Reshaping an antibody interface against the UPF0235 protein A4E68_00858

An arginine on a helix is the landmark of this site on the UPF0235 protein A4E68_00858, from Thermodesulfobacteriota. The binder, an antibody Fv, starts with all three heavy-chain loops gathered around it. Every structure and effect described here is predicted, and none comes from measurement.

Target sequence: MPTLTVRETDRGVAFQIRVLPRSSRCELAGLHGDALKIRITAPPVEGRANEECIRFLSSLLNVKKSDVAIAAGQKSKNKRVTVAGLTPGDILRAIPENFHDGE

Starting design: VH: EVQLVQSGAEVKKPGESLNISCKASGYSSTYFSIAWVRQLPGKGLEWMGIIYFDKSSTRYSPSFQGQVTISADKSISTAYLQWRSLKASDSAVYYCARAFGYSYDLDLWGRGTLVTVSS VL: QSVLTQPPSVSGAPGQRVTISCAGSSSNTLGDRNVYWYQQLPGTAPKLLIYGNEYRPSGVPDRFSGSKSGTSASLAITGLQAEDEADYYCQSGPSRPSGTTVFGTGTKVTVL

Backbone model:
């Protein structure tokens, strides 16, 4: 079973997300490979989708929006996200158990 | 599938000790947290504190710091709420609830444990 | 430490819209704090309705919606139904786990 890969960085953590735009609601949607799959309501217009991802993730992780960045893939459904001030364990605690258990 | 099972109702006298429990069943990971919430008769919800199972660390509301002890036994996925010496004012329903991470979204609740303290 | 004030009660007829406010103190704008909403049906444990200001967990009907502005948050219930008669609580606290959270004072919704 694939699991979310969370890498520690100097300022926090990094992980991959896969974005599903134009959904009826914003929610976690499982894994896509080693990436966290996220449904968002925004159209796949660069600025809108990225803003919604940041807002959703900052709410999910209970951090400031300024702590969350799209570090790569601004124009792609496959994005690298960084979150300042958290550990890999903090990310795993914030998602359902079945997303971080590879068995 | 996942559920929180709380220990049964308690009838106690002032000065007695008490330990009530909240067992998380259906979990396969230690990456979760259990919060305790008090509800006095006819009153609203009060946050008491939370324990993070993976770190065995506890955070208390200032109103409850030193009033109760929150602890856990990771080997059986169980959180505890403990009093050294009960007061009549401790009569309430005590809920446990699961939180994810540092979000306080309590998405799964136990049924509550009624504690009655009277002479 | 903020005090989260809610109206003690609100009422509406079936099919109507009701809103419940959740106000922080004048020194706490709620601007950087997540707000959560819970429904407590009589004699039952609370149930999460809204997390992260606006997000509904799976299974919560879309007639429940949350919003937040700088000094307050709001829960709206549209298409009010008899089974919506319950107590509703907001909850908020600081970002990160450095502090604790508090519940609002609670609002009883009566369906007329």
């Amino acid at each position: 079973m694939p699991t979310l890969t969370v890498r520690e960085t100097d300022r926090g953590v990094a992980f991959q997300i896969r974005v599903l735009p134009r959904s009826s609601r914003c929610e976690l949607a499982g894994l896509h490979g080693d990436a966290l799959k996220i449904r968002i309501t925004a159209p796949p217009v660069e600025g809108r989708a990225n803003e919604e991802c940041i807002r959703f993730l900052s709410s999910l992780l209970n951090v400031k929006k300024s702590d969350v960045a799209i570090a790569a893939g601004q124009k792609s459904k496959n994005k690298r996200v960084t979150v300042a001030g958290l550990t890999p364990g903090d990310i795993l605690r914030a998602i359902p158990e079945n997303f971080h258990d590879g068995e | 599938e996942v559920q929180l099972v709380q220990s049964g109702a308690e009838v106690k006298k002032p000065g007695e000790s008490l330990n009530i429990s909240c067992k998380a069943s259906g979990y396969s990971s230690t990456y979760f947290s259990i919060a305790w919430v008090r509800q006095l008769p006819g009153k609203g919800l009060e946050w008491m504190g939370i324990i993070y199972f993976d770190k065995s660390s506890t955070r208390y509301s200032p109103s409850f710091q030193g009033q109760v002890t929150i602890s856990a036994d990771k080997s059986i996925s169980t959180a505890y709420l403990q009093w050294r010496s009960l007061k009549a004012s401790d009569s309430a329903v005590y809920y446990c609830a699961r939180a994810f991470g540092y979000s306080y979204d309590l998405d799964l609740w136990g049924r509550g444990t009624l504690v009655t303290v009277s002479s | 430490q903020s005090v989260l004030t809610q109206p003690p009660s609100v009422s509406g007829a079936p099919g109507q819209r009701v809103t419940i406010s959740c106000a922080g103190s004048s020194s706490n704008t709620l601007g950087d704090r997540n707000v959560y909403w819970y429904q407590q049906l009589p004699g039952t444990a609370p149930k999460l309705l809204i997390y992260g200001n606006e997000y509904r967990p799976s299974g919560v009907p879309d007639r429940f919606s949350g919003s937040k502005s700088g000094t307050s948050a709001s829960l709206a219930i549209t298409g009010l139904q008899a089974e919506d008669e319950a107590d509703y609580y907001c909850q908020s606290g600081p970002s990160r786990p450095s502090g604790t959270t508090v519940f609002g004072t609670g609002t009883k919704v009566t369906v007329l």

Binder residues carry H: for heavy chain or L: for light chain, and target residues have no prefix. Numbering is sequential along each chain, following no antibody scheme.

The arginine is Arg93. At the start, H:Asp54 forms a salt bridge with it, H:Tyr31 and H:Phe100 lie against it, and H:Gly101 hydrogen-bonds to its backbone. The light chain covers the helix bearing Phe56 and Ser59 and the loop bearing Asn62. Each variant is made from the best design so far, the parent, and compared with it.

1. What happens when CDR-H1 takes H:Tyr31Asp and H:Phe32Trp? The pair is predicted to be strongly deleterious. In the parent, H:Tyr31 rests against Gly89, Leu92, Arg93 and His100, while H:Phe32 only grazes Arg93. The variant cannot be placed reliably on the target. A short, charged aspartate is probably a poor substitute for a broad ring, though the tryptophan could also disturb the loop.

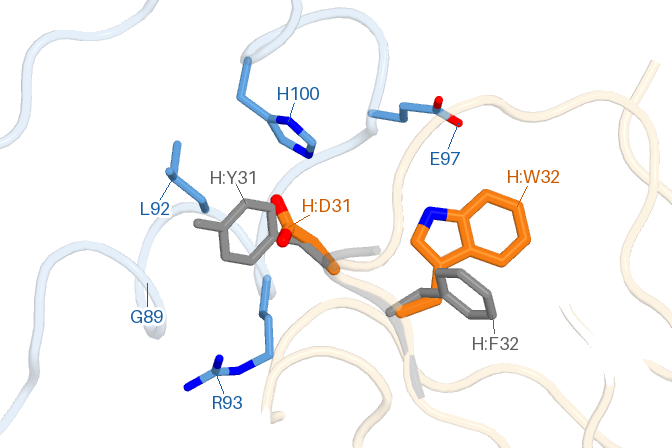
H:Tyr31Asp and H:Phe32Trp are laid onto the parent's pose, with old side chains gray, new ones orange, and target residues including Leu92 and Arg93 blue. Here and below, any dashes link polar atoms that lie close in one sampled model; the text goes by what most predictions agree on, which may be fewer bonds.

2. How do H:Ser29Asn in CDR-H1 and L:Gly52Leu in CDR-L2 fare? By the model, this variant is much less likely to bind. H:Ser29 had touched Glu97, and L:Gly52 had just reached Ser59. No dependable arrangement of the new complex emerges. Leucine may need room that glycine did not, but neither mutation is tested alone.

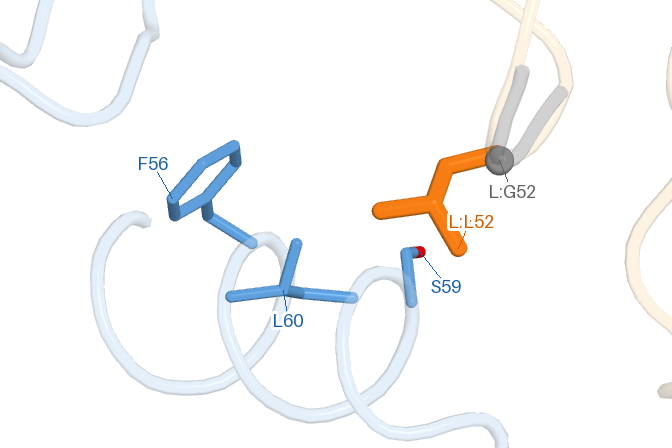
L:Gly52Leu is overlaid on the parent's pose near Phe56, Ser59 and Leu60.

3. What about H:Tyr102Leu in CDR-H3 with L:Ser95Arg in CDR-L3? Together they are predicted to be beneficial, and both are carried forward. H:Leu102 keeps the tyrosine's contact with Asp90 and adds nonpolar Leu86, although a backbone hydrogen bond to Asn62 drops out. Where serine only brushed Asn62, L:Arg95 lies along it and hydrogen-bonds to the backbone of Ser58 and Val63. Arginine's length and donor groups suit exposed carbonyls. These gains apparently outweigh packing lost elsewhere, including that of H:Phe100 on Arg93.

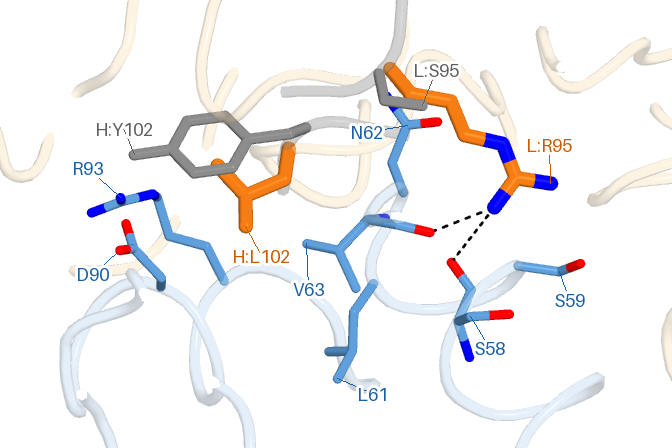
H:Tyr102Leu and L:Ser95Arg appear with Ser58, Asn62, Val63 and Asp90.

4. Does combining H:Tyr31Phe with the framework mutation L:Tyr51Thr help or hurt? The prediction is strongly deleterious, and the parent stays. Its two tyrosines cover separate patches: Gly89, Leu92 and Arg93 for H:Tyr31, and Phe56 for L:Tyr51. The variant's position on the target is uncertain. Losing a ring beside Phe56 seems the larger change, but the missing hydroxyl at H:31 may matter too.

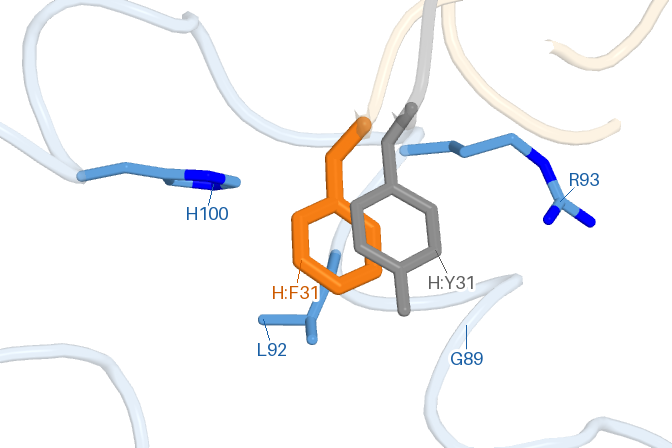
H:Tyr31Phe is shown beside Gly89, Leu92, Arg93 and His100.

5. What does H:Phe100His, in CDR-H3, do alone? It makes the design more likely to bind, by the model, and joins the parent. Phenylalanine touched Ala94 and Pro96, whereas histidine keeps only Ala94. Elsewhere, L:Arg96 regains a backbone hydrogen bond with Asn62 that the starting design had. A smaller, more polar ring may let the Fv settle better, since the local contacts alone do not explain the gain.

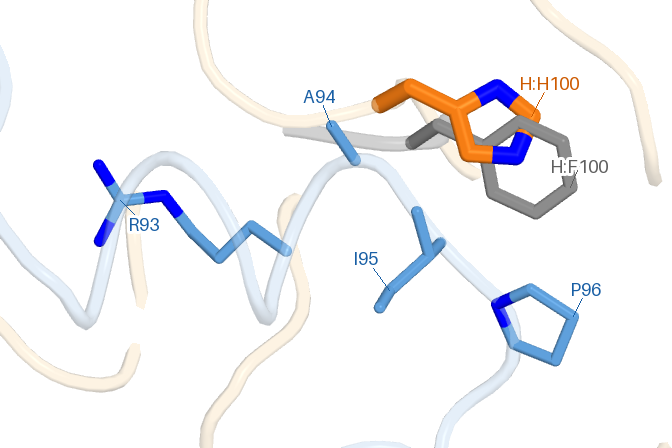
H:Phe100His is drawn with Arg93, Ala94, Ile95 and Pro96.

6. And if H:His100Glu is paired with L:Arg96Phe in CDR-L3? This combination is predicted to be strongly deleterious. Glutamate gives up the packing on Ala94 and merely skims it, Arg93 and Pro96, forming no salt bridge. L:Phe96 keeps the backbone bond with Asn62 and adds contact with Leu86, but its ring cannot donate arginine's hydrogen bond to Gly85. Either loss could contribute.

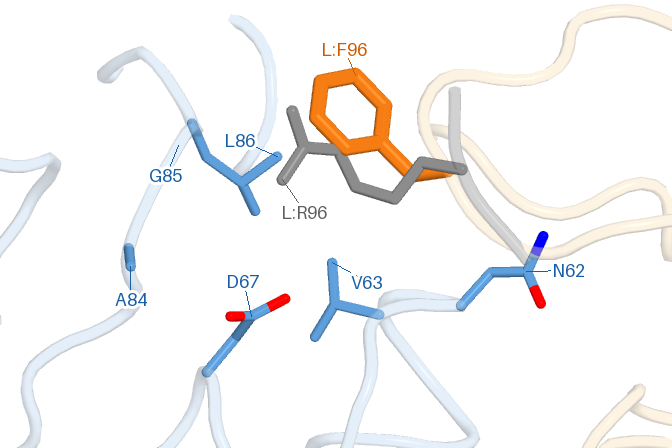
L:Arg96Phe is shown with Asn62, Val63, Gly85 and Leu86.

7. How does L:Arg96Trp fare by itself? It is predicted to be neutral, so arginine stays. Tryptophan loses the packing on Val63 and Gly85 and the hydrogen bond to Gly85, yet preserves the backbone bond with Asn62. That bond may matter more than the side-chain contacts, which casts suspicion on the glutamate in variant 6.

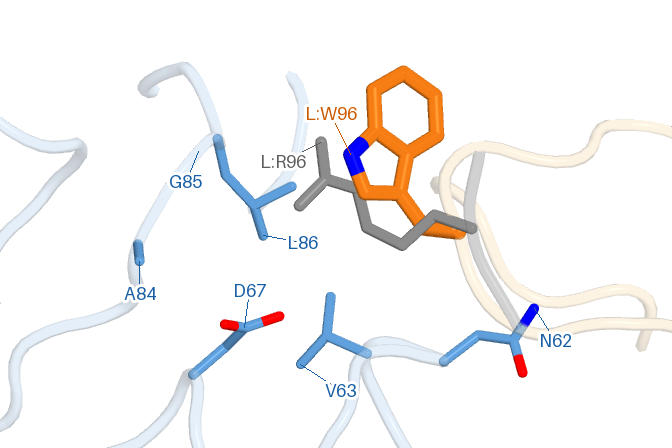
L:Arg96Trp appears near Asn62, Val63, Asp67 and Gly85.

8. What follows from H:Tyr31Trp together with L:Tyr55Gln in CDR-L2? Binding becomes much less likely, by the model. In the parent, H:Tyr31 covers Gly89, Leu92 and Arg93, while L:Tyr55 nestles against Cys26, Phe56 and Ser59 and hydrogen-bonds to Arg55. The variant has no trustworthy docked structure. Glutamine can form hydrogen bonds but lacks a broad aromatic face, a plausible cost that this pair cannot separate from the tryptophan's effect.

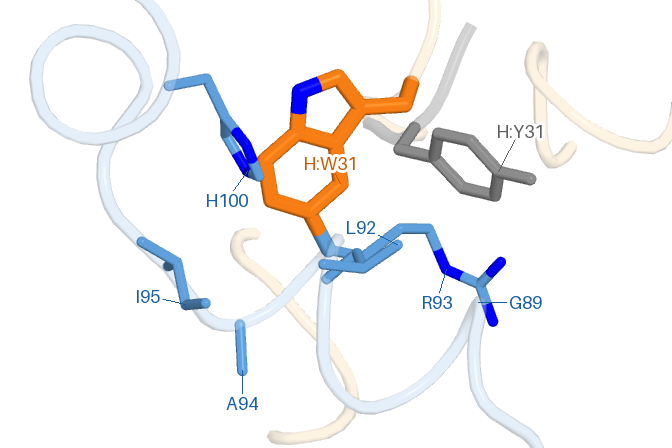
H:Tyr31Trp is drawn beside Gly89, Leu92 and Arg93.

9. What if two glycines gain side chains, through H:Gly26Ala in CDR-H1 and H:Gly101Glu in CDR-H3? The predicted effect is strongly deleterious. Position H:26 has no lasting target contact either way. H:Glu101 packs against Arg93 and forms a salt bridge, but glycine's backbone bond to that residue disappears. So do the bonds from L:Arg95 to Ser58 and L:Arg96 to Asn62. An attractive charge pair may not repay a disturbed backbone fit.

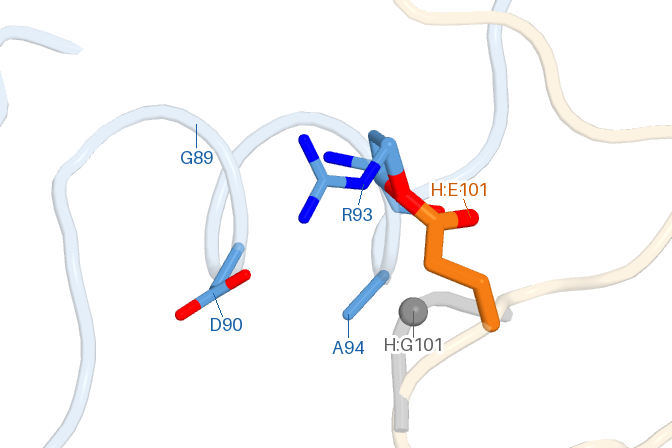
H:Gly101Glu is shown with Gly89, Asp90, Arg93 and Ala94.

10. Where do H:Tyr104Trp in CDR-H3 and L:Asn34Leu in CDR-L1 lead? They are predicted to be beneficial, and this variant becomes the parent. Either ring at H:104 makes only glancing contact with Asn62. L:Leu34 gives up asparagine's hydrogen bonds to Ser59 and Asn62 and packs against both residues. L:Pro57 gains a backbone bond to Arg25, while the H:Gly101 bond and H:Tyr52 contact with Arg93 are lost, as is a salt bridge from H:Lys55 to Asp90. Leucine may be cheaper to bury than an amide, though the credit belongs to the pair.

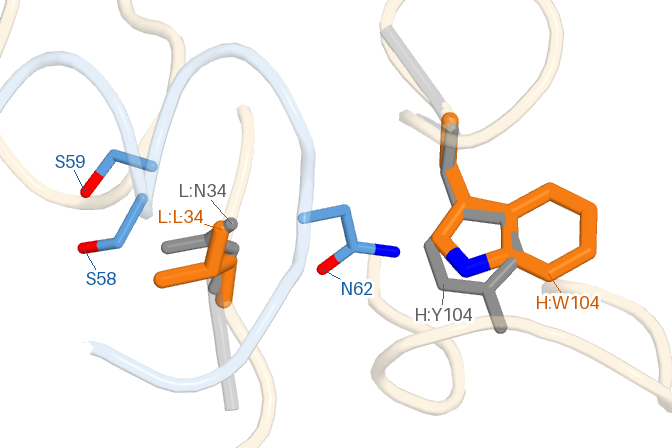
L:Asn34Leu and H:Tyr104Trp appear with Ser58, Ser59 and Asn62.

11. What is the effect of H:Tyr27Phe in CDR-H1 with L:Pro94Ala in CDR-L3? The model makes this variant far less likely to bind. H:Tyr27 had leaned on Glu97, and the backbone of L:Pro94 had hydrogen-bonded to Asn62. The new complex is too uncertain to read. Proline's rigidity may hold its loop in shape, and the tyrosine hydroxyl may suit an acidic neighbour.

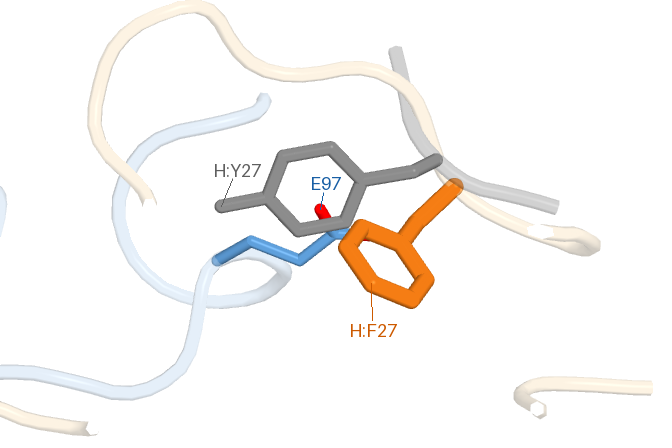
H:Tyr27Phe is superimposed on the parent's pose beside Glu97.

12. How does the light chain respond to L:Leu34His and L:Arg96Ala? The pair is predicted to be strongly deleterious. Histidine retains the packing on Ser59 and Asn62 and adds a hydrogen bond to Asn62. Alanine scarcely reaches Asn62, losing arginine's backbone bond there, its packing on Val63, its salt bridge with Asp67 and its bond to Gly85. L:Arg95 also lets go of Ser58. The alanine looks the likelier cause, since the neutral tryptophan preserved the Asn62 bond.

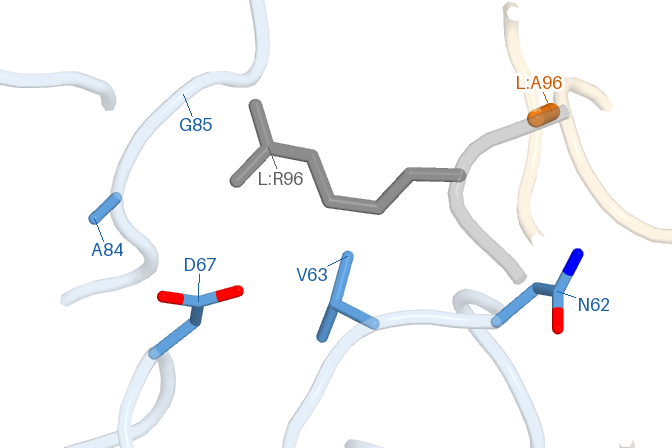
L:Arg96Ala is drawn with Asn62, Val63, Asp67 and Gly85.

13. What happens when H:Tyr31Trp returns, now with H:Leu102Val? The prediction is neutral, and the parent is kept. Tryptophan covers the same Gly89, Leu92 and Arg93 as tyrosine. Valine retains the Asp90 contact and a backbone bond to Asn62, present again in this parent, while trading Leu86 for Leu61. Both swaps preserve the general chemistry. This points toward L:Tyr55Gln as the trouble in variant 8, although the parent has since changed.

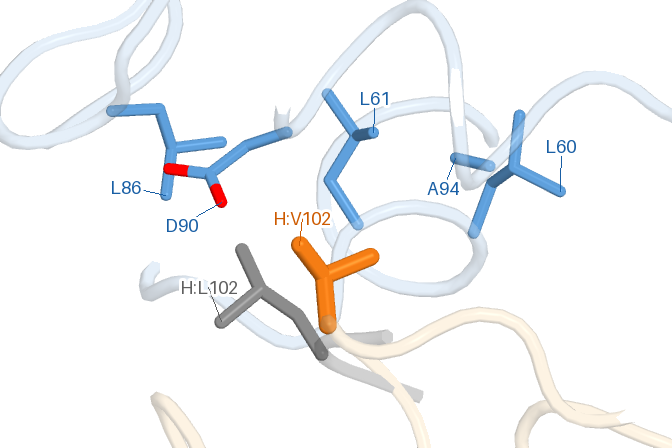
H:Leu102Val is shown among Leu60, Leu61, Leu86 and Asp90.

14. What comes of altering neighbours in CDR-L2, with L:Tyr55Leu and L:Arg56Tyr? By the model, binding is much less likely. L:Tyr56 packs against Arg25, removing a close pairing of positive charges. However, L:Leu55 keeps only Phe56, abandoning Cys26 and Ser59, and L:Tyr51 loses its own contact with Phe56. The lost aromatic coverage probably outweighs any electrostatic relief.

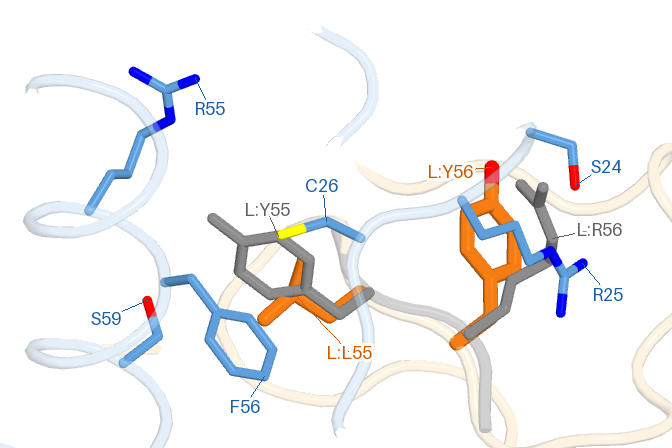
L:Tyr55Leu and L:Arg56Tyr appear with Arg25, Cys26, Phe56 and Ser59.

15. What does H:Ser103Tyr do in CDR-H3? This single mutation is predicted to be strongly deleterious. Serine lightly touches Leu60 and Asn62, whereas tyrosine finds no stable contact. H:Lys55 regains its salt bridge with Asp90, but the bonds from H:Leu102 to Asn62 and L:Arg95 to Ser58 vanish. The bulky ring seems to displace the surrounding loops.

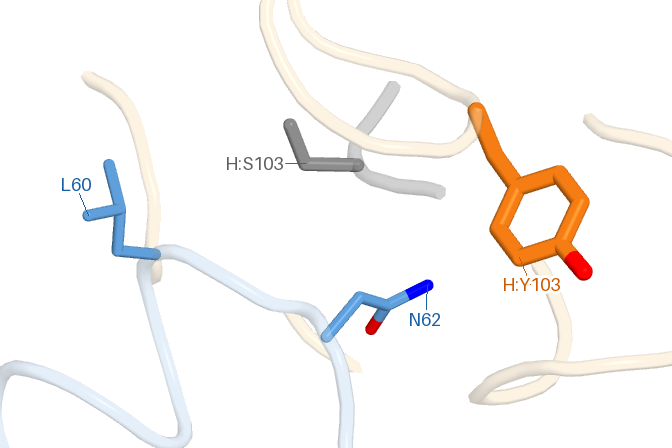
H:Ser103Tyr is drawn beside Leu60 and Asn62.

The best design overall is variant 10, carrying H:Phe100His, H:Tyr102Leu, H:Tyr104Trp, L:Asn34Leu and L:Ser95Arg. By the model, it is far more likely to bind than the starting design, and its interface is predicted with confidence.

Final design: VH: EVQLVQSGAEVKKPGESLNISCKASGYSSTYFSIAWVRQLPGKGLEWMGIIYFDKSSTRYSPSFQGQVTISADKSISTAYLQWRSLKASDSAVYYCARAHGLSWDLDLWGRGTLVTVSS VL: QSVLTQPPSVSGAPGQRVTISCAGSSSNTLGDRLVYWYQQLPGTAPKLLIYGNEYRPSGVPDRFSGSKSGTSASLAITGLQAEDEADYYCQSGPRRPSGTTVFGTGTKVTVL

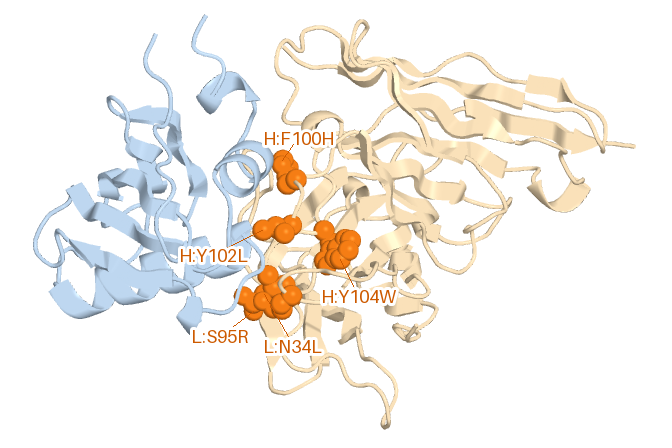
The whole final complex shows the target in pale blue and the binder in pale orange, with side chains that differ from the start as orange spheres.

The predictions favor a binder that surrounds Asn62 with backbone hydrogen bonds, here from H:Leu102, L:Pro94 and L:Arg96. Nearby, they favor arginine at L:95 to reach the backbone of Ser58 and Val63, leucine or valine at H:102, and leucine at L:34 alongside tryptophan at H:104, although these preferences come from paired mutations. Histidine is preferred to phenylalanine at H:100, and L:96 accepts arginine or tryptophan.

On the flanks, the favored designs keep tyrosine or tryptophan at H:31 and aspartate at H:54 against Arg93, tyrosine at H:27 against Glu97, and tyrosines at L:51 and L:55 against Phe56. The predictions argue against bulk at H:103 and, less directly, against enlarging the glycines at H:101 and L:52, trimming the flanking tyrosines or shrinking L:96 to alanine. They do not favor a new salt bridge that comes at the expense of the backbone bonds around Asn62.